A binder for this site has to cover small patches of nonpolar surface while accommodating the charged and polar side chains around them. The site is built mostly from strands and loops of a heavy-metal-associated domain-containing protein from Flavobacteriaceae, and the binder is an antibody Fv. All structures and changes in binding described here are computed, not measured.

Target sequence: MSFLSENVIPGNYGKKFTTDAKHPDEFKQIEENLMKLDGVKDVMFENGSKPTVFVIHTNKVVTVKAIEDKVKELELHAVPTGPFFPLA

Starting Fv: VH: DVQLQESGPGLVKPSQSLSLTCTVTGYSITSGYDWNWIRQFPGNKLEWMGYIDYDGDTSYNPSLKSRISITRDTSKNQFFLQLNSVTTEDTATYYCAILSFVSSYWGQGTLVTVSA VL: DIVLTQSPTIMSVSPGEKVTLTCSASSSAENALFYWYQQKPGSSPKVWIYSTSYLASGVPARFSGSGSGTSYSLTISSMEAEDAASYFCLQHADDIYTFGGGTKLELK

The two are predicted to dock like this:
Amino acid sequence: MSFLSENVIPGNYGKKFTTDAKHPDEFKQIEENLMKLDGVKDVMFENGSKPTVFVIHTNKVVTVKAIEDKVKELELHAVPTGPFFPLA
Amino acid sequence: DVQLQESGPGLVKPSQSLSLTCTVTGYSITSGYDWNWIRQFPGNKLEWMGYIDYDGDTSYNPSLKSRISITRDTSKNQFFLQLNSVTTEDTATYYCAILSFVSSYWGQGTLVTVSA
Amino acid sequence: DIVLTQSPTIMSVSPGEKVTLTCSASSSAENALFYWYQQKPGSSPKVWIYSTSYLASGVPARFSGSGSGTSYSLTISSMEAEDAASYFCLQHADDIYTFGGGTKLELK
């Protein structure tokens, strides 16, 4: 865990989130909305996870709050889970 | 503002079924969330019983799954608990609730006593 | 089937003391979410800490949460009178919610 708070994801890191979204259409909406954030490289949903899990990969610093707020714009919620991890 | 209100009989005889209604105002039960039933026993222990989600899919506590049914009527914005074959051990305060990821919303609770 | 165990059932603490409440899961669940709920007499429970370590809105900074795997804790750095309440851990995994048995925190 870096000395930075869990509220900030470094560039070239991955971070898992859990969401209350359950529909593939909602997964697509979340991906599209998060891809608007500067520093989000891609968003990948884990197949069959319950609750639904997605992973964000970053290429610049991104705040957890920015991610949570983008999901909230869709009237859905996301919470961070686990540590961020470096991309190889 | 979403509000939840439990209603139903406060006294049920052993071996019968417990039926409760949760009436939701200020938010459509088809728009989001898991719509939960939770009970609190004498002595304050909490037990999650199950939910029906915004799609109408259910999930139940494995300890109750042989006896529980959660359904809804979307036209009335209500969801329902049925617990079969009750015993005195089912005496508790029953809550309907949203267990959102960052917050929660609960009804005021209704006491159901199971006694002969 | 996950069981969350909280011990002790009752804890009495003097003002200003550090408090640590613990919650043990019978097994670990991948991608499980852990919460702490606070309940005061006459009120419904409310989320206090979510996703292990994130404070809910309005929760004083003296609270913190930590844990991983099967072991989780809630810490109050300095006990205040308003912190007296029952605290419950909650796990959400595989569409199942599980509450711990609770710890009643009392002010000495």

Numbering runs sequentially along each chain. Residues marked heavy or light belong to the antibody, and all others to the target. Each round edits the parent, the best design so far.

The first round changes light leucine 33 to isoleucine. This CDR-L1 leucine rests against Thr18 and Val79 on the target's strands. Predicted binding is greatly reduced, and the variant cannot be placed reliably. The two side chains are equally large, so branching nearer the backbone may be what fits poorly.

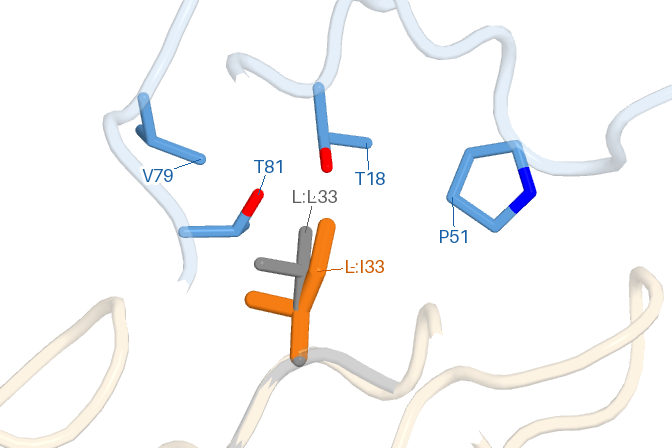
Light leucine 33 to isoleucine, overlaid on the parent's pose near Thr18 and Val79, with the old side chain gray, the new one orange and target residues blue. Each close-up shows one of several predicted models, with close polar atoms joined by dashes; only those that persist from model to model count as bonds in the text.

Round two changes light aspartate 94 to asparagine in CDR-L3, where the backbone hydrogen-bonds to that of Lys50. The variant ranks worse, and its position on the target is uncertain. An asparagine could make the same backbone bond, so the contacts offer no explanation.

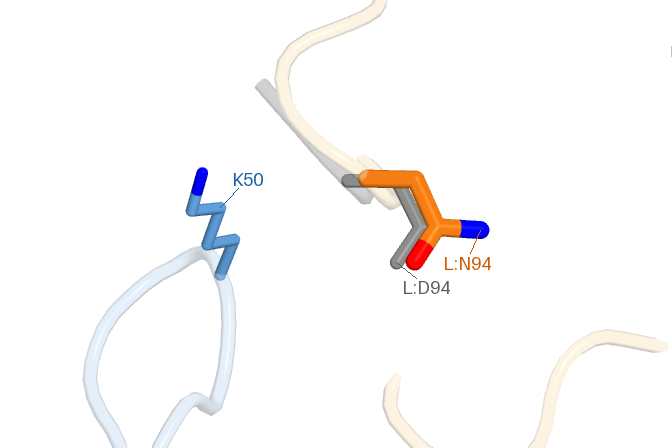
Light aspartate 94 to asparagine, beside Lys50.

Round three pairs heavy tyrosine 54 to leucine with light tyrosine 50 to asparagine. The heavy tyrosine, in CDR-H2, lies against Lys22, His23 and Glu26, hydrogen-bonding to Glu26 and the Lys22 backbone. The light one, a framework residue, touches Val79. The pair is predicted to be very harmful, and no dependable complex emerges. Losing either ring could be responsible.

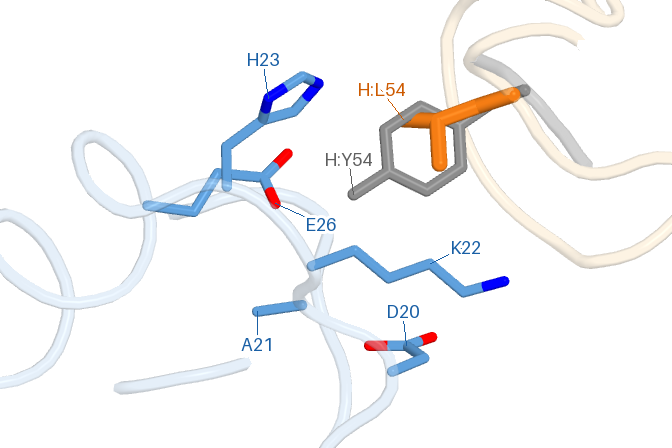
Heavy tyrosine 54 to leucine, overlaid on the parent's pose near Lys22, His23 and Glu26.

Round four takes heavy aspartate 53 to asparagine. In CDR-H2, the aspartate forms a salt bridge with Lys22. The edit is expected to reduce affinity sharply, and leaves the binding mode unresolved. Asparagine has nearly the same shape, which points to the lost charge as the cause.

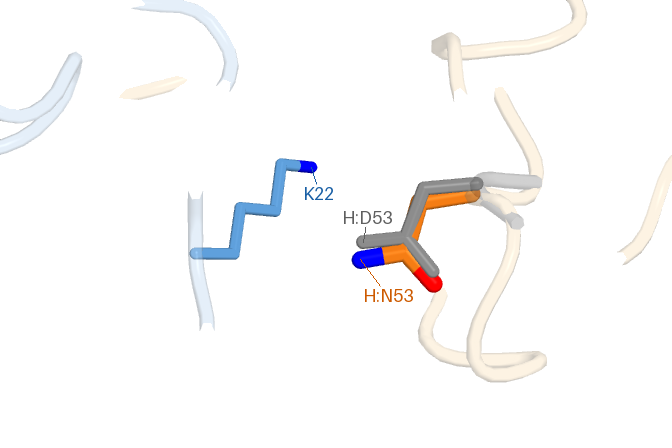
Heavy aspartate 53 to asparagine, overlaid on the parent's pose beside Lys22.

Round five combines heavy tyrosine 51 to glutamate with light leucine 33 to histidine. The CDR-H2 tyrosine hydrogen-bonds to Lys22, and the leucine covers Thr18 and Val79. This variant is predicted to bind far worse, with no trustworthy placement. A polar ring may suit the leucine's spot badly, but the glutamate could also be at fault.

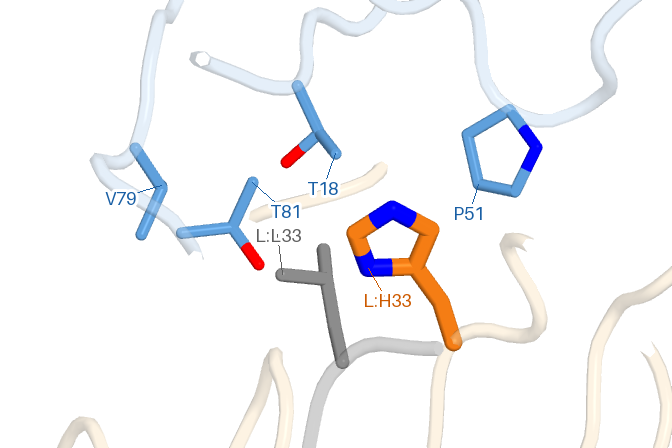
Light leucine 33 to histidine, with Thr18, Pro51, Val79 and Thr81.

Round six changes light histidine 92 to tyrosine, at a CDR-L3 position that leans on Pro51. Predicted binding is improved, and the variant becomes the parent. Tyrosine keeps the contact, and its larger ring plausibly makes a better face for proline. The interface also shifts: heavy Phe101 and heavy Val102 replace heavy Tyr33 against His77, light Asn31 gains a hydrogen bond to Thr81, and heavy Tyr54 leaves Glu26. The benefit may therefore not be purely local.

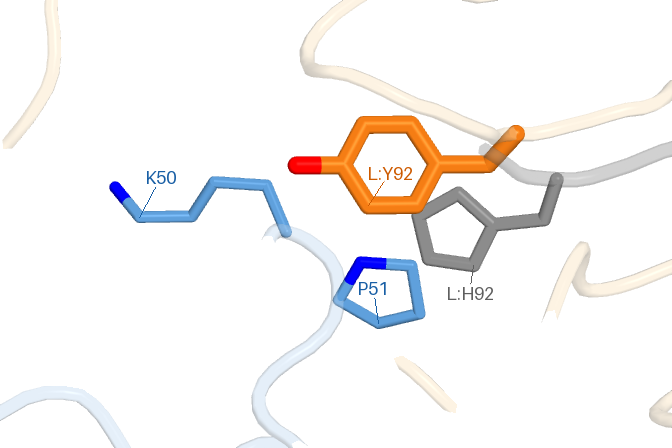
Light histidine 92 to tyrosine, with Lys50 and Pro51.

In round seven, heavy phenylalanine 101 to leucine comes with light asparagine 31 to glycine. The CDR-H3 phenylalanine spans Thr18, Thr19, Asp20, His77 and Val79, while the CDR-L1 asparagine touches Val53 and bonds to Thr81. The variant ranks far worse. The leucine reaches Ala78 but lets go of Thr18 and Asp20, and the glycine only grazes Pro51. A salt bridge from light Glu30 to Lys16 also disappears. Smaller side chains probably leave surface uncovered, though the blame cannot be divided.

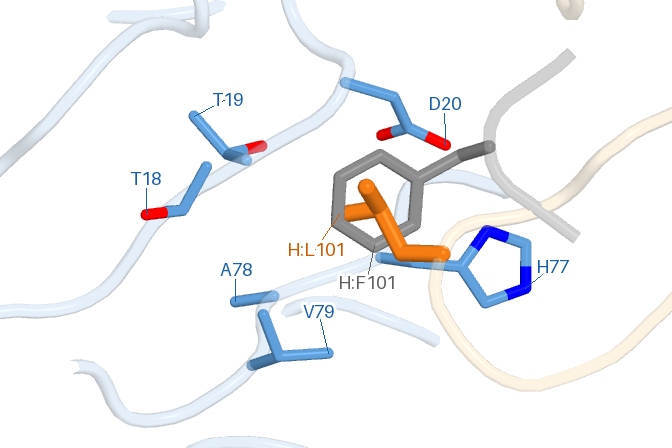
Heavy phenylalanine 101 to leucine, among Thr18, Thr19, Asp20, His77, Ala78 and Val79.

Round eight joins light serine 51 to alanine with light aspartate 94 to asparagine. The CDR-L2 serine sits against Val79, and the aspartate pairs its backbone with that of Lys50. Together they are expected to enhance affinity, and both enter the parent. Each contact survives. Alanine may be a better neighbor for valine than a hydroxyl-bearing serine, but it is not tested alone. The asparagine ranked worse by itself in an earlier parent, so its effect may depend on context.

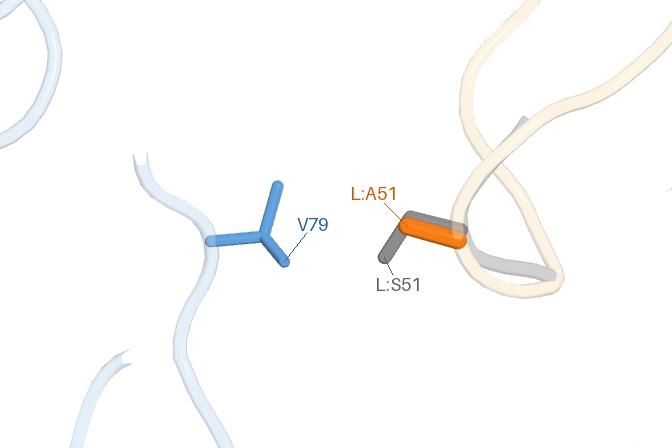
Light serine 51 to alanine, next to Val79.

Round nine tries light tyrosine 92 to tryptophan and light asparagine 94 to lysine, at the positions holding Pro51 and the Lys50 backbone. The combination is predicted to be harmful. Both contacts persist, so they do not explain the result. Extra ring bulk or a positive charge near Lys50 might.

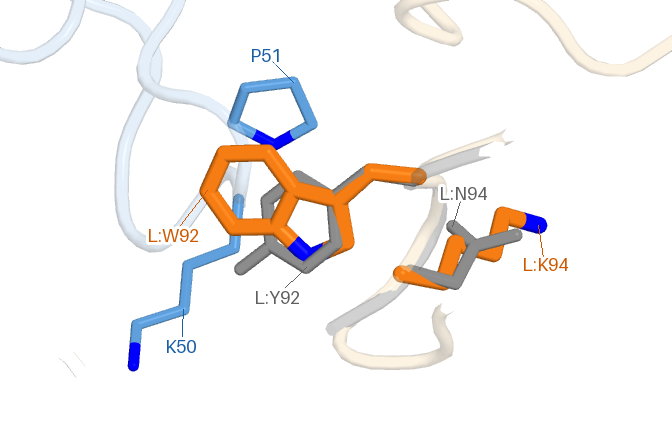
Light tyrosine 92 to tryptophan and light asparagine 94 to lysine, with Lys50 and Pro51.

Round ten changes light aspartate 95 to asparagine, in CDR-L3 alongside Lys50. Predicted binding is reduced. The asparagine still lies against the lysine, suggesting that the negative charge helps even though this parent shows no salt bridge there.

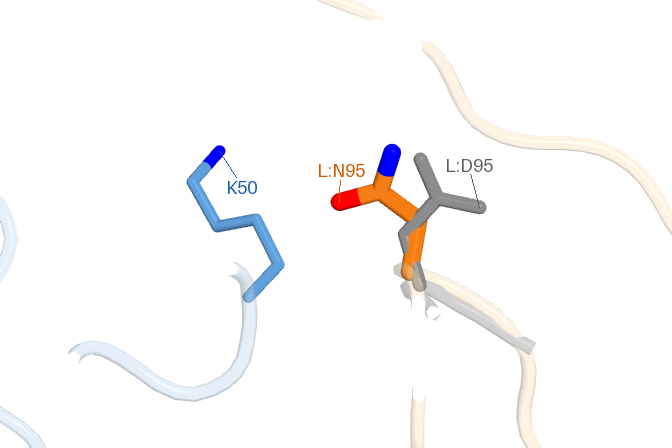
Light aspartate 95 to asparagine, beside Lys50.

Round eleven couples heavy tyrosine 51 to phenylalanine with light asparagine 31 to leucine. The tyrosine now only brushes Lys50, and the asparagine contacts Val53 and bonds to Thr81. Predicted binding is essentially unchanged, and the parent stays. The phenylalanine has no lasting target contact. The leucine keeps Val53 without the Thr81 bond, and the bridge from light Glu30 to Lys16 is lost. These polar links may be dispensable, or offset by better nonpolar contact.

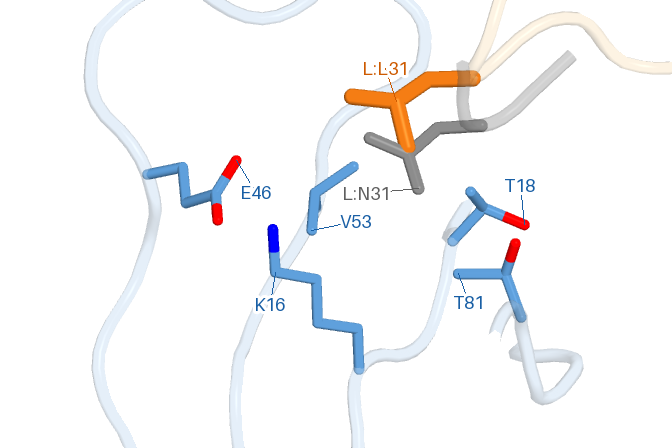
Light asparagine 31 to leucine, with Lys16, Thr18, Val53 and Thr81.

Round twelve makes heavy tyrosine 33 to aspartate in CDR-H1 and heavy serine 59 to threonine in CDR-H2. Neither old residue touches the target consistently. The variant is predicted to bind better and becomes the parent. The aspartate just reaches Lys22, while the threonine still makes no stable contact. Added negative charge near the lysine is a plausible reason, but neither edit is isolated.

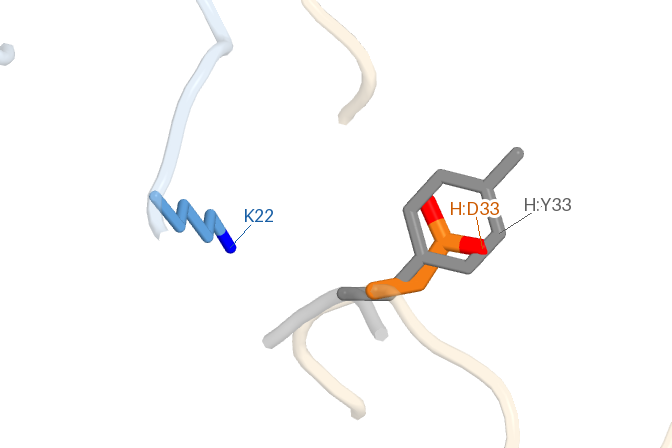
Heavy tyrosine 33 to aspartate, near Lys22.

Round thirteen tests light aspartate 95 to asparagine in this parent, where the aspartate lies against Lys50 and shares a backbone hydrogen bond with it. The variant ranks worse. Both interactions remain, which again implicates charge.

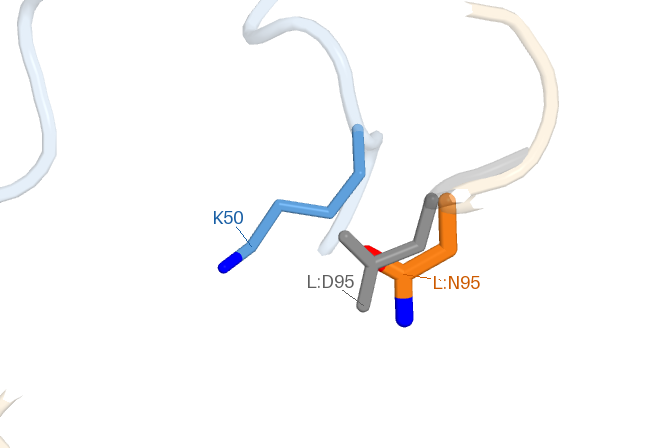
Light aspartate 95 to asparagine, with Lys50.

Round fourteen combines heavy phenylalanine 101 to leucine with light aspartate 95 to asparagine. The ring covers the patch from Thr18 to Val79, and the aspartate holds Lys50. The pair is expected to reduce affinity. The leucine retains only Asp20 and His77. The asparagine bonds to the Lys50 backbone, and heavy Asp34 and heavy Asp53 gain salt bridges to that lysine, apparently without making up the loss. Since the asparagine alone ranks worse, the leucine's share is unknown.

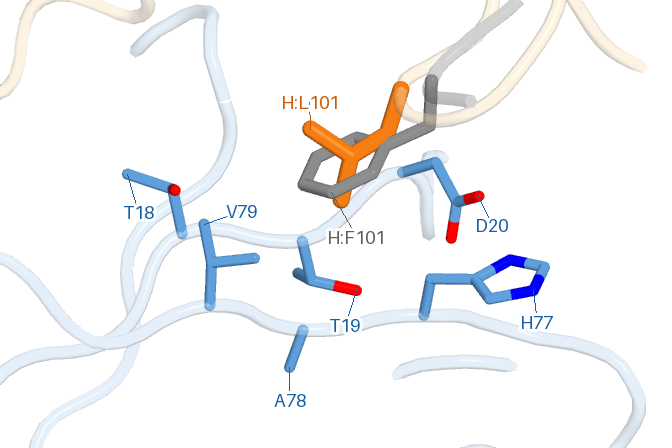
Heavy phenylalanine 101 to leucine, with Thr18, Asp20, His77 and Val79.

Round fifteen pairs light alanine 93 to serine with light aspartate 95 to asparagine. The CDR-L3 alanine skims Lys50 and Pro51, and the aspartate meets Lys50 directly. Predicted binding is reduced. The serine remains peripheral, and the asparagine touches Lys50 without the backbone bond. The missing charge could be explanation enough.

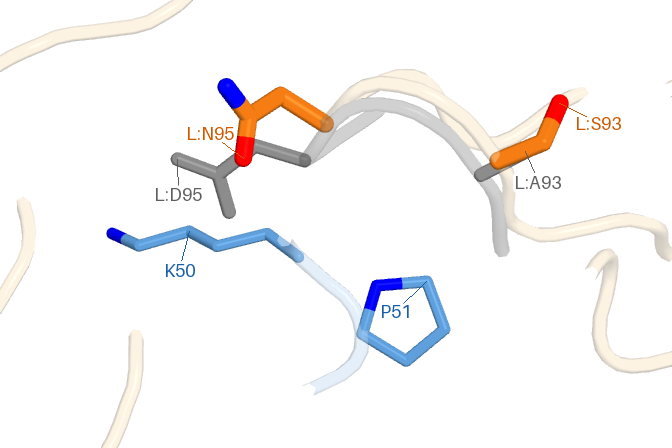
Light aspartate 95 to asparagine and light alanine 93 to serine, with Lys50 and Pro51.

The best design is the parent from round twelve, carrying heavy Asp33 and Thr59 and light Ala51, Tyr92 and Asn94. It is predicted to bind far better than the starting Fv, with moderate confidence in the modelled interface.

Final Fv: VH: DVQLQESGPGLVKPSQSLSLTCTVTGYSITSGDDWNWIRQFPGNKLEWMGYIDYDGDTTYNPSLKSRISITRDTSKNQFFLQLNSVTTEDTATYYCAILSFVSSYWGQGTLVTVSA VL: DIVLTQSPTIMSVSPGEKVTLTCSASSSAENALFYWYQQKPGSSPKVWIYATSYLASGVPARFSGSGSGTSYSLTISSMEAEDAASYFCLQYANDIYTFGGGTKLELK

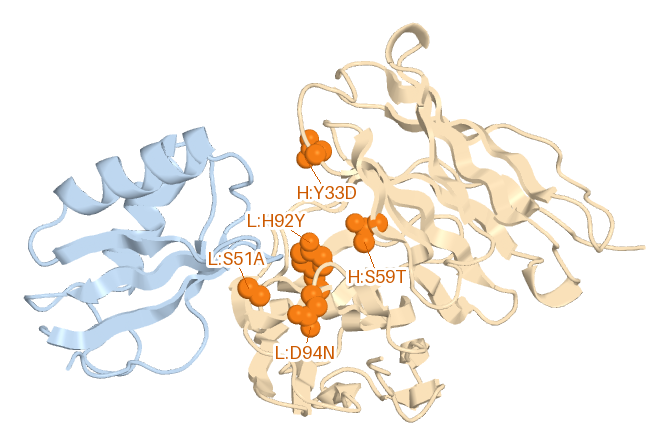
The final complex, with the target pale blue, the binder pale orange and side chains that differ from the start as orange spheres.

The predictions favor close, largely nonpolar cover for the strands and Pro51. Heavy Phe101 spreads across Thr18, Val79 and their neighbors, with heavy Val102 joining it at His77. Light Ala51 and light Tyr54 meet Val79, the latter also hydrogen-bonding to Glu68. Light Tyr92 and light Leu33 lie against Pro51, and heavy Tyr54 against His23. Around this core, the predictions favor acids facing the loop lysines: heavy Asp34 bridges to Lys22, heavy Asp33 and Asp53 appear to suit the same region, and light Asp95 sits at Lys50, whose backbone pairs with CDR-L3.

The clearest edits to avoid are neutralizing heavy Asp53 or light Asp95 and putting isoleucine at light 33. Shrinking heavy Phe101, removing the tyrosine rings at heavy 54 and light 50, and placing tryptophan and lysine in CDR-L3 also look unfavorable, though that evidence comes only from paired edits.